# Mutational analysis of a minibinder against a nucleotidyltransferase domain protein

The target was a nucleotidyltransferase domain protein from Betaproteobacteria.

Target sequence: MAWIDEAALCLTGKLPEGSRLIVFGSQARGDARLDSDVDLLVIEPEVSNRFAEMARISTLLGQKLIPADVVVLSAAAFERQKSIINTLAWRADREGSLHEFAA

Starting binder sequence: SPYARAQAALVEYLRAFVRESERRAREVRDSKEGRRRLAEKILAALEGIRKEFPEPPDAGVLLVARGWRIVSALQ

Modelled complex:
Amino acid sequence: MAWIDEAALCLTGKLPEGSRLIVFGSQARGDARLDSDVDLLVIEPEVSNRFAEMARISTLLGQKLIPADVVVLSAAAFERQKSIINTLAWRADREGSLHEFAA
Amino acid sequence: SPYARAQAALVEYLRAFVRESERRAREVRDSKEGRRRLAEKILAALEGIRKEFPEPPDAGVLLVARGWRIVSALQ
Repeated sequence: MAWIDEAALCLTGKLPEGSRLIVFGSQARGDARLDSDVDLLVIEPEVSNRFAEMARISTLLGQKLIPADVVVLSAAAFERQKSIINTLAWRADREGSLHEFAA
Repeated sequence: SPYARAQAALVEYLRAFVRESERRAREVRDSKEGRRRLAEKILAALEGIRKEFPEPPDAGVLLVARGWRIVSALQ
């Protein structure tokens, strides 16, 4: 999973303490599809502006030429949603690979 | 409900917008000014959606994520 290691390195020191990264979809399977799946779910302890954080992370990765579909959820939203079948959080919890990460 | 229909319309709009944005991105691949203008257009659209639909359905969130990926690749 070289892609996830490069993405995690790129984001080191750039996310709030306690953030978690879940890789899933095509990046977790190793078969890239251009428009079908989220690549990276970023779970942060608190999120004040979700779209701004998605933009910030996508920009950081893009500066290192790591193209990714990035979605952000707060820890609370992730915990609530992972029990709801077929939500993004549910799929991430079941199909994704949690990447250990030092913020 | 009217809200549910508005969310479905948003998702369909975003699906078409992302598809067209990807097509345009290929057309302007070799033009620095073309990439800049397209990125500005996509940024404006995504910001408008953020303001009007702060809590879009998951399908919409995924399409917004793709929009940011396209912008990042243009720059």

All structures and effects on binding described here were predicted by computation, and none was measured.

## 1. I49V

The I49V mutation, in the binder's second helix, was predicted to strengthen binding relative to the starting design. Ile49 had only grazed target Phe51, and valine, which is one carbon smaller, did the same. The contacts therefore did not explain the gain. This mutant became the working design.

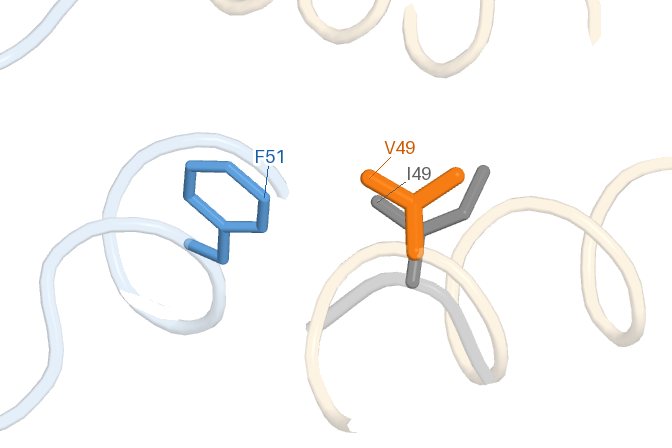
Close-up of I49V beside target Phe51, with the old side chain in gray, the new one in orange and the target in blue. Only one of the repeated predictions is pictured each time, with dashes for its possible hydrogen bonds; the text follows the consensus of the predictions, so the two can differ.

## 2. V61I

In the binder's third helix, V61I was predicted to be strongly advantageous. Val61 had rested against target Arg50 and Val71. Isoleucine kept those partners and also reached target Phe51 and Met54, while binder Val49 settled against Phe51. The added carbon probably filled this largely hydrophobic patch more completely while preserving the branched shape of valine. The mutation was carried forward.

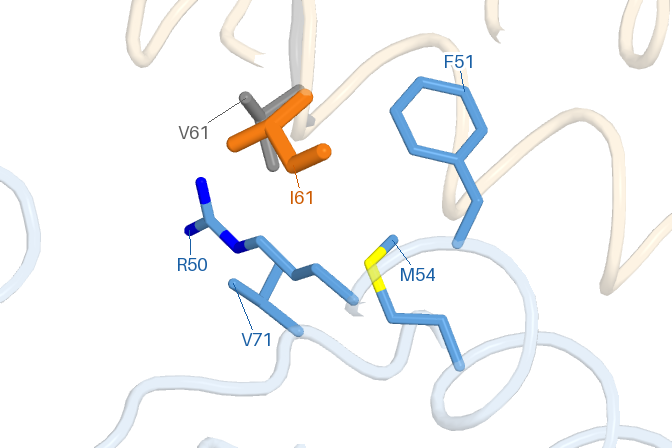
V61I with target Arg50, Phe51, Met54 and Val71.

## 3. D58E

D58E was predicted to weaken binding. Binder Asp58, in the third helix, had donated its carboxylate to the interface as a hydrogen-bond partner for the backbone of target Leu88. Glutamate kept that bond, lay against target Thr87 and Leu88, and added a salt bridge to target Arg91. These contacts did not account for the loss, although a longer, more flexible side chain may have been costlier to hold in place. Asp58 was retained.

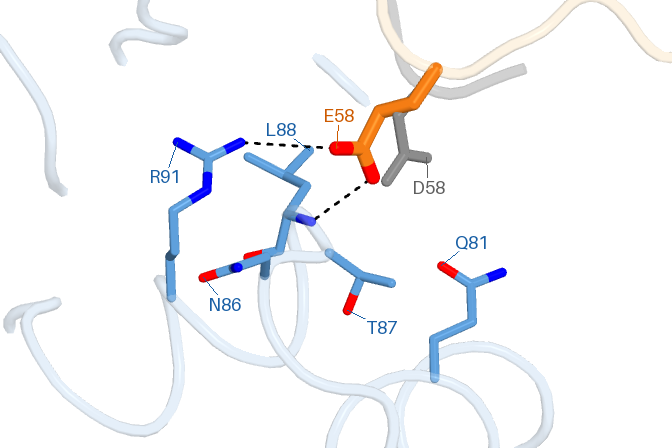
D58E with target Gln81, Asn86, Thr87, Leu88 and Arg91.

## 4. I61H

The I61H mutation was predicted to be severely damaging. Ile61 had nestled among target Arg50, Phe51, Met54 and Val71, whereas the histidine mutant could not be placed reliably on the target. A flat, polar ring was probably a poor match for a site that accommodated a branched hydrocarbon. The working design kept Ile61.

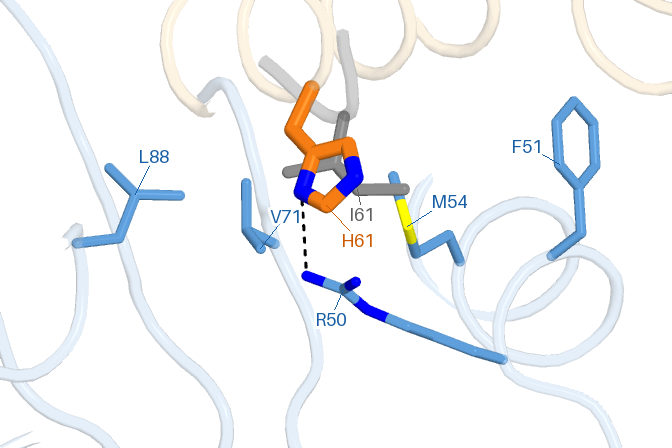
I61H with target Arg50, Phe51, Met54, Val71 and Leu88.

## 5. W68F and S72A

Together, W68F and S72A in the third helix were predicted to strengthen binding. Trp68 had contacted target Ala55, and the smaller phenylalanine reached target Phe51 and Met54 as well. Ala72 exchanged the hydrogen bond between serine and the backbone of target Ser58 for a nonpolar contact with that residue.

Elsewhere, binder Glu55 gained a salt bridge to target Arg50, and binder Val64 and Ala65 met target Met54 and Val70, respectively. This suggested a closer seating of the helix, though neither mutation could be credited alone. Both entered the working design.

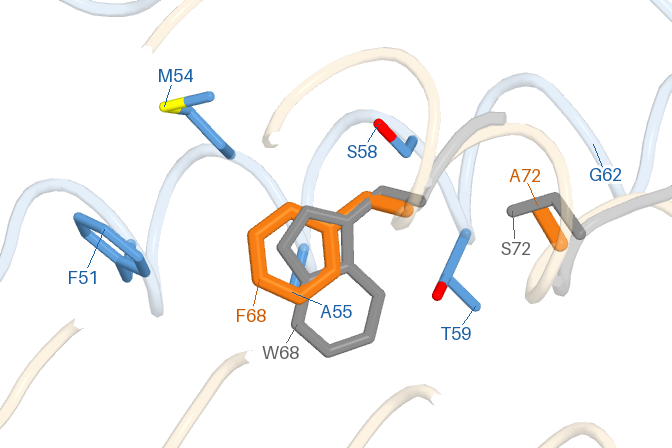
W68F and S72A with target Phe51, Met54, Ala55, Ser58, Thr59 and Gly62.

## 6. L62E

L62E was predicted to be tolerated, with no clear change in binding. Binder Leu62, in the third helix, had leaned on target Leu88. Glutamate instead touched target Val38 and paired with target Arg91, so the new salt bridge may have offset the lost hydrophobic contact. The mutation was not adopted.

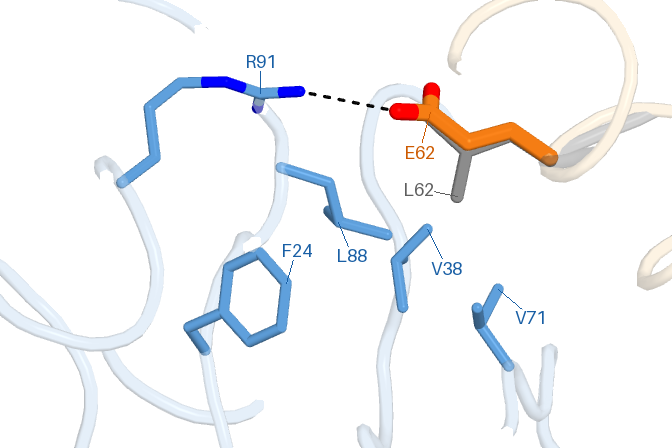
L62E with target Phe24, Val38, Val71, Leu88 and Arg91.

## 7. P56Y and I61L

Combining P56Y with I61L was predicted to weaken binding greatly. In the binder loop before the third helix, Tyr56 contacted target Phe51 as proline had. Leu61 kept target Arg50, Met54 and Val71 but lost Phe51. Binder Val49 also parted from Phe51, and the salt bridge from binder Glu55 to target Arg50 disappeared. The different branching of leucine, the loss of a rigid proline, or both may have disturbed this region. Neither mutation was kept.

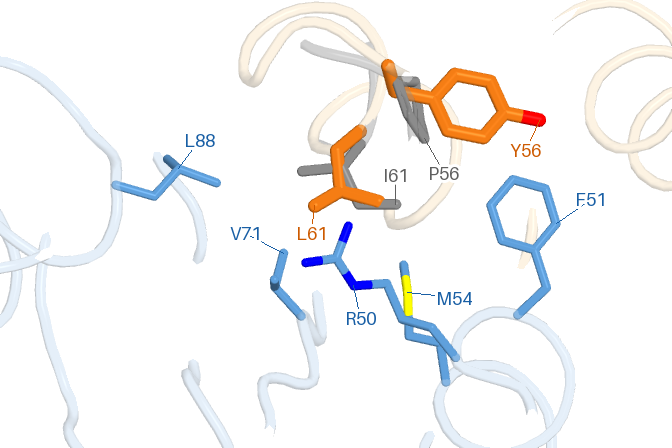
P56Y and I61L with target Arg50, Phe51, Met54, Val71 and Leu88.

## 8. K41A

The K41A mutation, in the second helix, was predicted to leave binding essentially unchanged. Neither lysine nor alanine made a lasting contact with the target, consistent with a position outside the interface whose charge mattered little. The working design stayed as it was.

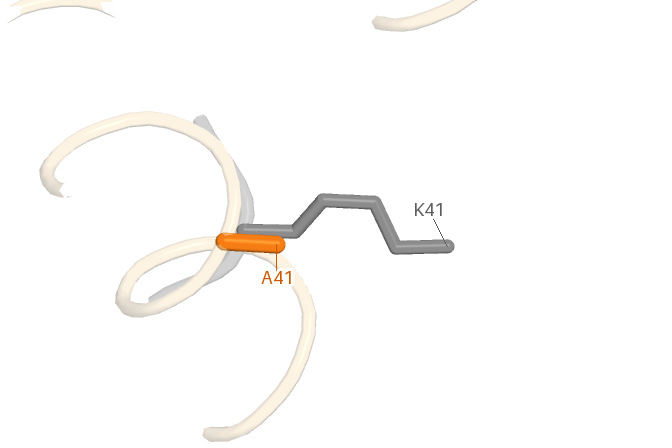
K41A, with no target residue near enough to be drawn.

## 9. F68V and R69E

F68V and R69E, neighbors in the third helix, were jointly predicted to be highly damaging. Binder Phe68 had covered target Phe51, Met54 and Ala55. Binder Arg69 had run along target Pro67, Ala68 and Asp69, forming a salt bridge with the last. No dependable bound arrangement emerged for the mutant. Valine's low helix propensity and an acid placed near target Asp69 were both plausible causes, which this mutant could not separate. The pair was discarded.

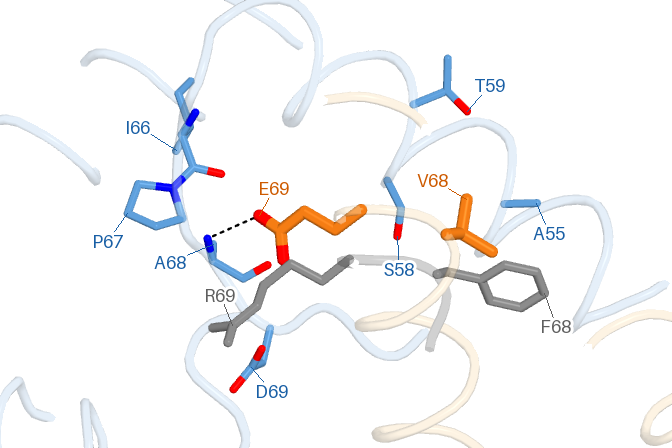
F68V and R69E with target Ala55, Ser58, Pro67, Ala68 and Asp69 among the residues drawn.

## 10. R69E

On its own, R69E was predicted to be tolerated. Glu69 still touched target Ala68, but it lost the salt bridge and brought a negative charge close to target Asp69. The lack of a clear penalty suggested that this bridge was dispensable. It also implied that the preceding loss arose from F68V or from the combination. Arg69 remained in the working design.

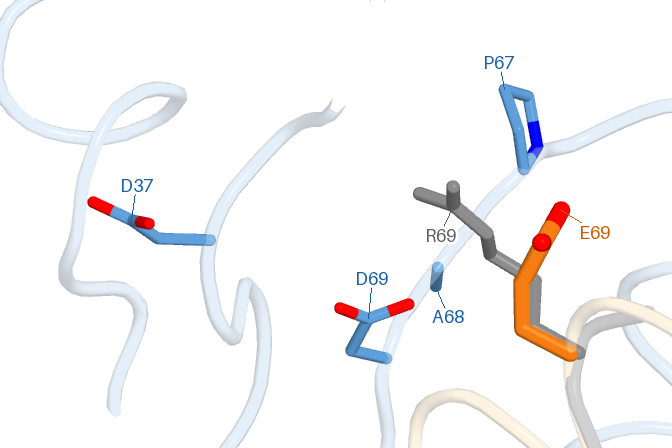
R69E with target Asp37, Pro67, Ala68 and Asp69.

## 11. R50F and R69L

Pairing R50F with R69L was predicted to weaken binding sharply. Binder Arg50, in the second helix, had lain against target Phe51, and binder Arg69 had bridged to target Asp69. The mutant's position on the target was too uncertain for new contacts to be assigned. Both mutations replaced a flexible, charged side chain with a hydrophobic one, which may have suited these sites poorly, but their separate effects were unknown. Neither was carried forward.

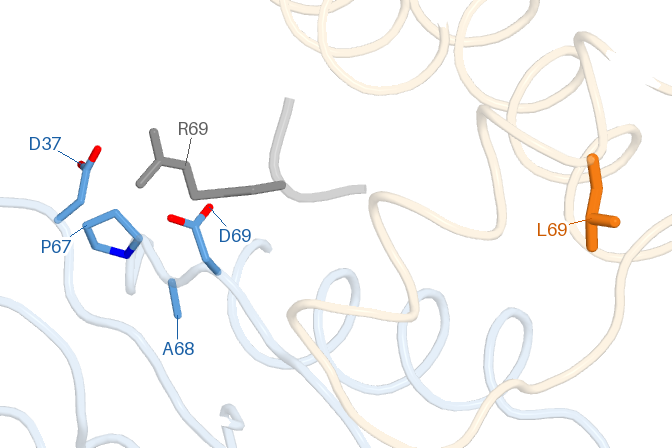
R69L, with the mutant laid onto the earlier design's pose, near target Asp37, Pro67, Ala68 and Asp69.

## 12. F68N

Binding was predicted to be little affected by F68N. Asparagine stayed in touch with target Ala55 but no longer reached target Phe51 or Met54. The contacts did not explain why this cost so little. An aromatic ring appeared unnecessary here, so its removal alone was unlikely to account for the result of F68V with R69E. Phe68 was retained.

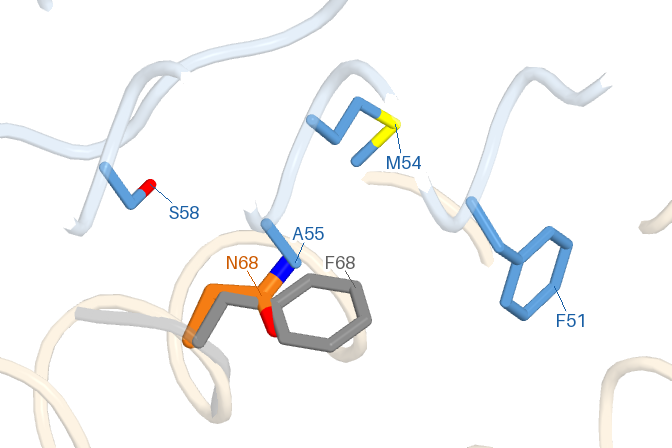
F68N with target Phe51, Met54, Ala55 and Ser58.

## 13. R50E and F68Y

The combination of R50E and F68Y was predicted to be neutral. Binder Glu50 maintained the contact with target Phe51 and added a hydrogen bond to target Asn49. Tyr68 met target Phe51, Met54 and Ala55 just as phenylalanine had. With that packing preserved, the charge reversal and the added hydroxyl seemed to be accommodated without net benefit. The working design was unchanged.

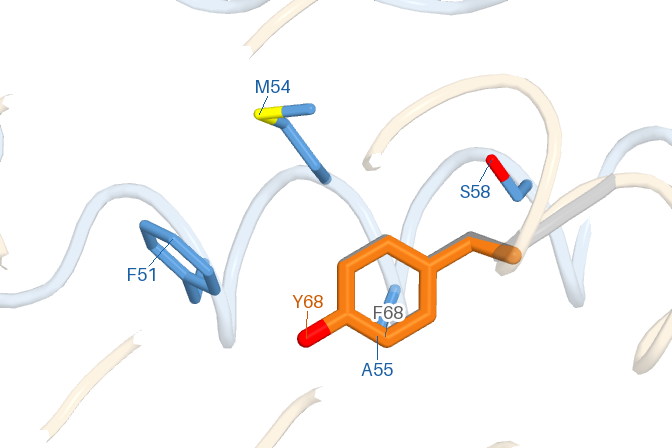
F68Y with target Phe51, Met54, Ala55 and Ser58.

## 14. L62G and A65L

Introduced together in the third helix, L62G and A65L were predicted to be severely damaging. Binder Leu62 had contacted target Leu88, and binder Ala65 had sat against target Asp69 and Val70. The mutant yielded no trustworthy complex. Glycine may have loosened the helix, and leucine may have been too large for the space that alanine occupied, but the blame could not be apportioned. Both were set aside.

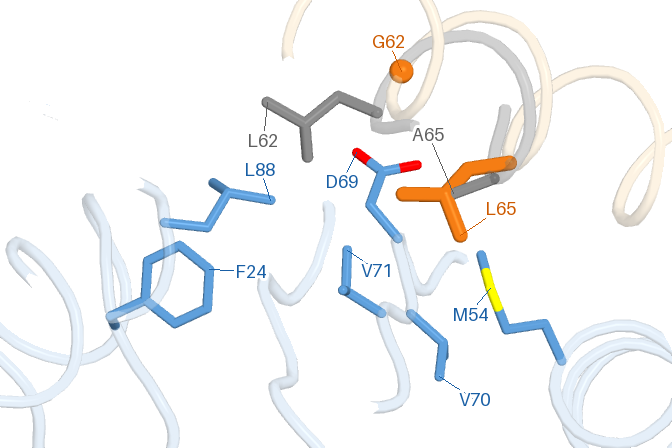
L62G and A65L with target Phe24, Met54, Asp69, Val70, Val71 and Leu88.

## 15. L62M

L62M was predicted to be tolerated without improving binding. Methionine preserved leucine's contact with target Leu88 and extended to target Ser36 and Asp37. Touching these polar residues with a flexible, nonpolar side chain probably offered little, and the working design kept Leu62.

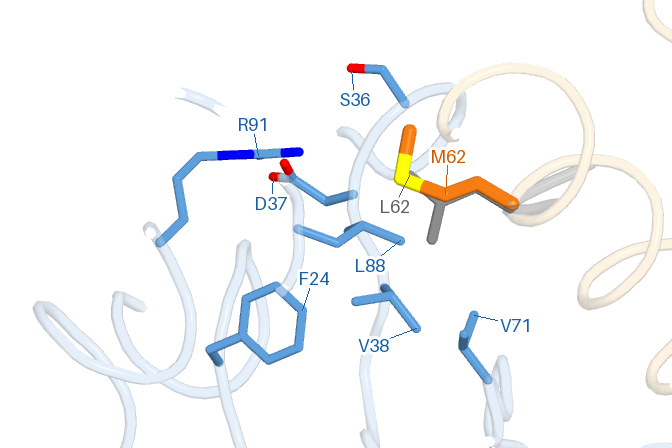
L62M with target Ser36, Asp37, Val38 and Leu88 among the residues drawn.

## 16. I61W and A65Y

I61W combined with A65Y was predicted to weaken binding drastically. Binder Ile61 and Ala65, one helical turn apart, had faced the surface running from target Phe51 and Met54 to the strand bearing target Asp69, Val70 and Val71. With large aromatic groups at both positions, no binding mode could be assigned with confidence. Crowding by either or both was a likely cause, and the mutations were not kept.

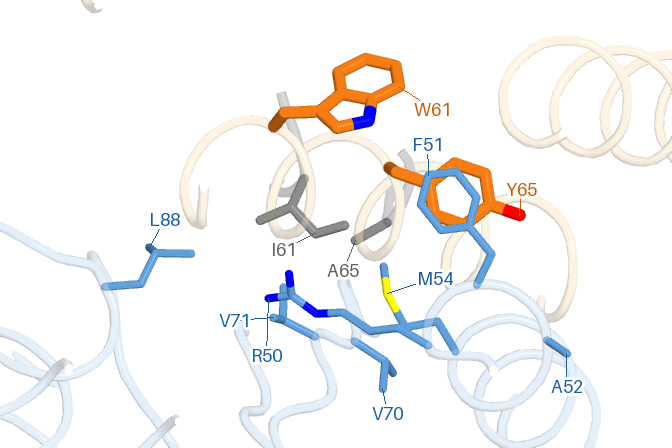
I61W and A65Y, laid onto the earlier design's pose, with target residues including Arg50, Phe51, Met54, Val70 and Val71.

## 17. L62V

No appreciable change in binding was predicted for L62V. Although shorter than leucine, valine still reached target Leu88 and also touched target Val38. Alongside the glutamate and methionine mutants, this suggested that binder position 62 accepted varied sizes and polarities. Leucine stayed in place.

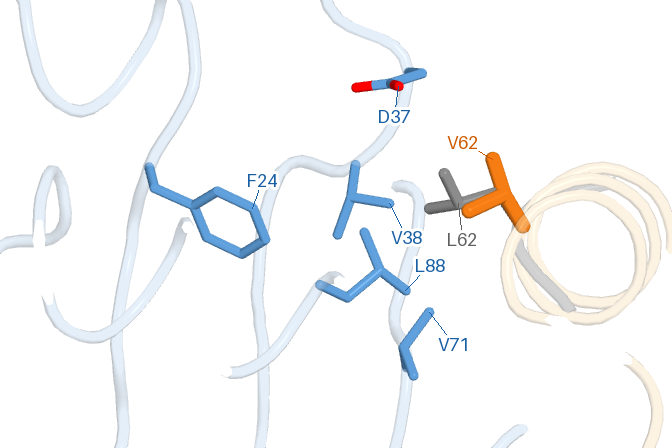
L62V with target Phe24, Asp37, Val38, Val71 and Leu88.

## 18. R50Q and F68Y

R50Q together with F68Y was predicted to be tolerated. Binder Gln50 lay against target Phe51, as arginine had, and formed a hydrogen bond to target Asn49. Tyr68 again retained target Phe51, Met54 and Ala55. The resemblance to the mutant carrying R50E and F68Y suggested that charge at binder position 50 mattered little. Neither mutation was adopted.

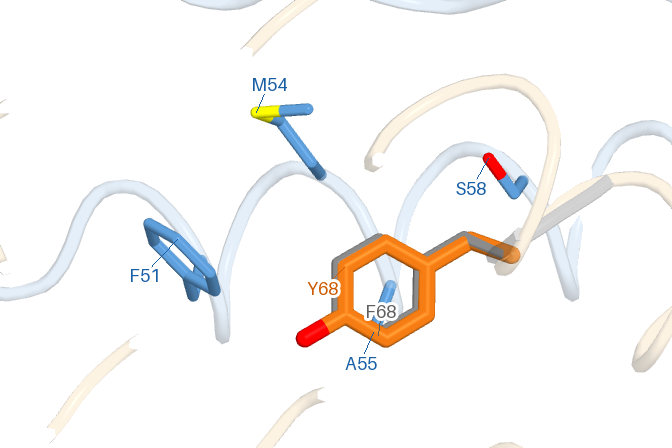
F68Y beside target Phe51, Met54, Ala55 and Ser58.

## 19. R50Q

By itself, R50Q was predicted to leave binding about the same. Glutamine again preserved the contact with target Phe51 and bonded to target Asn49. That hydrogen bond may have gained little because it replaced bonds to water. Comparison with the preceding mutant also indicated that F68Y was close to neutral. Binder Arg50 was retained.

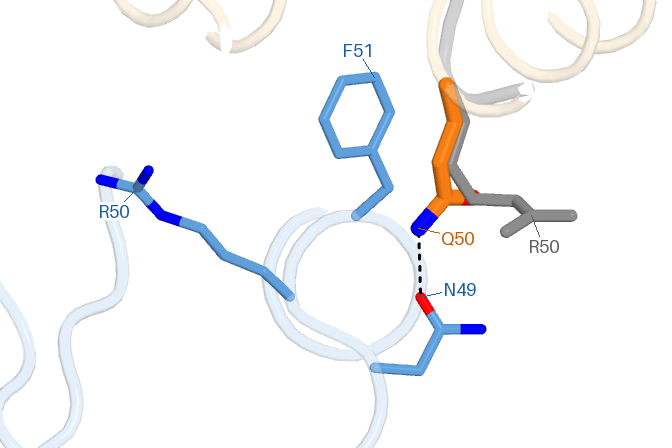
R50Q with target Asn49, Arg50 and Phe51.

## Final design and the preferences of the target

The best design was mutant 5, which carried I49V, V61I, W68F and S72A. It was predicted to bind far more strongly than the starting design, and its interface was modelled with confidence.

Final binder sequence: SPYARAQAALVEYLRAFVRESERRAREVRDSKEGRRRLAEKILAALEGVRKEFPEPPDAGILLVARGFRIVAALQ

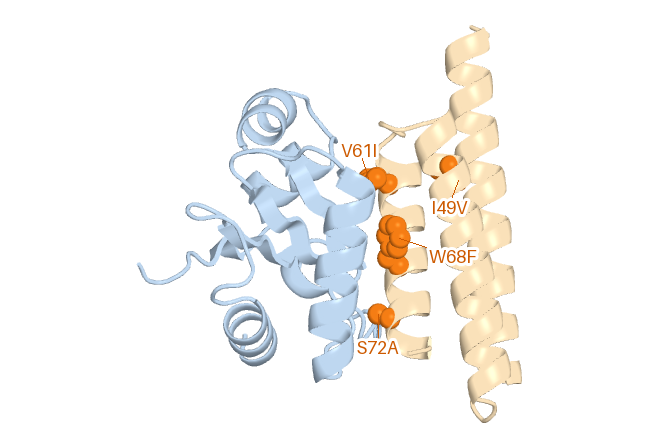
The final complex, with the target in pale blue, the binder in pale orange and side chains that differ from the start as orange spheres.

The predictions favored a binder helix laid closely over target Phe51, Met54 and Val71. Binder position 61 showed the clearest preference: isoleucine was much better than valine or histidine. Binder Val49, Arg50, Pro56, Val64 and Phe68 completed the packing around target Phe51, with valine preferred to isoleucine at position 49. Small alanines at binder positions 65 and 72 sat against the target. Phe68 and Ala72 were favored as a pair, although position 68 also accepted tyrosine and asparagine.

Around this core, the predictions favored aspartate over glutamate at binder position 58, which bonded to the backbone of target Leu88. Binder Glu55 paired with target Arg50, and binder Arg66 and Arg69 with target Asp69. Of these bridging residues only Arg69 was mutated, and its charge appeared dispensable. Binder position 50 accepted long polar side chains, and position 62 accepted glutamate, methionine or valine, but the new contacts brought no predicted gain.

The predictions argued most directly against histidine at binder position 61 and a longer acid at position 58. They also strongly disfavored P56Y with I61L, F68V with R69E, R50F with R69L, L62G with A65L, and I61W with A65Y. Because those mutations came in pairs, the broader lessons were tentative: avoid extra bulk at positions 61 and 65, poor helix formers in the third helix, joint hydrophobic replacement of positions 50 and 69, and changes that pull the binder away from target Phe51.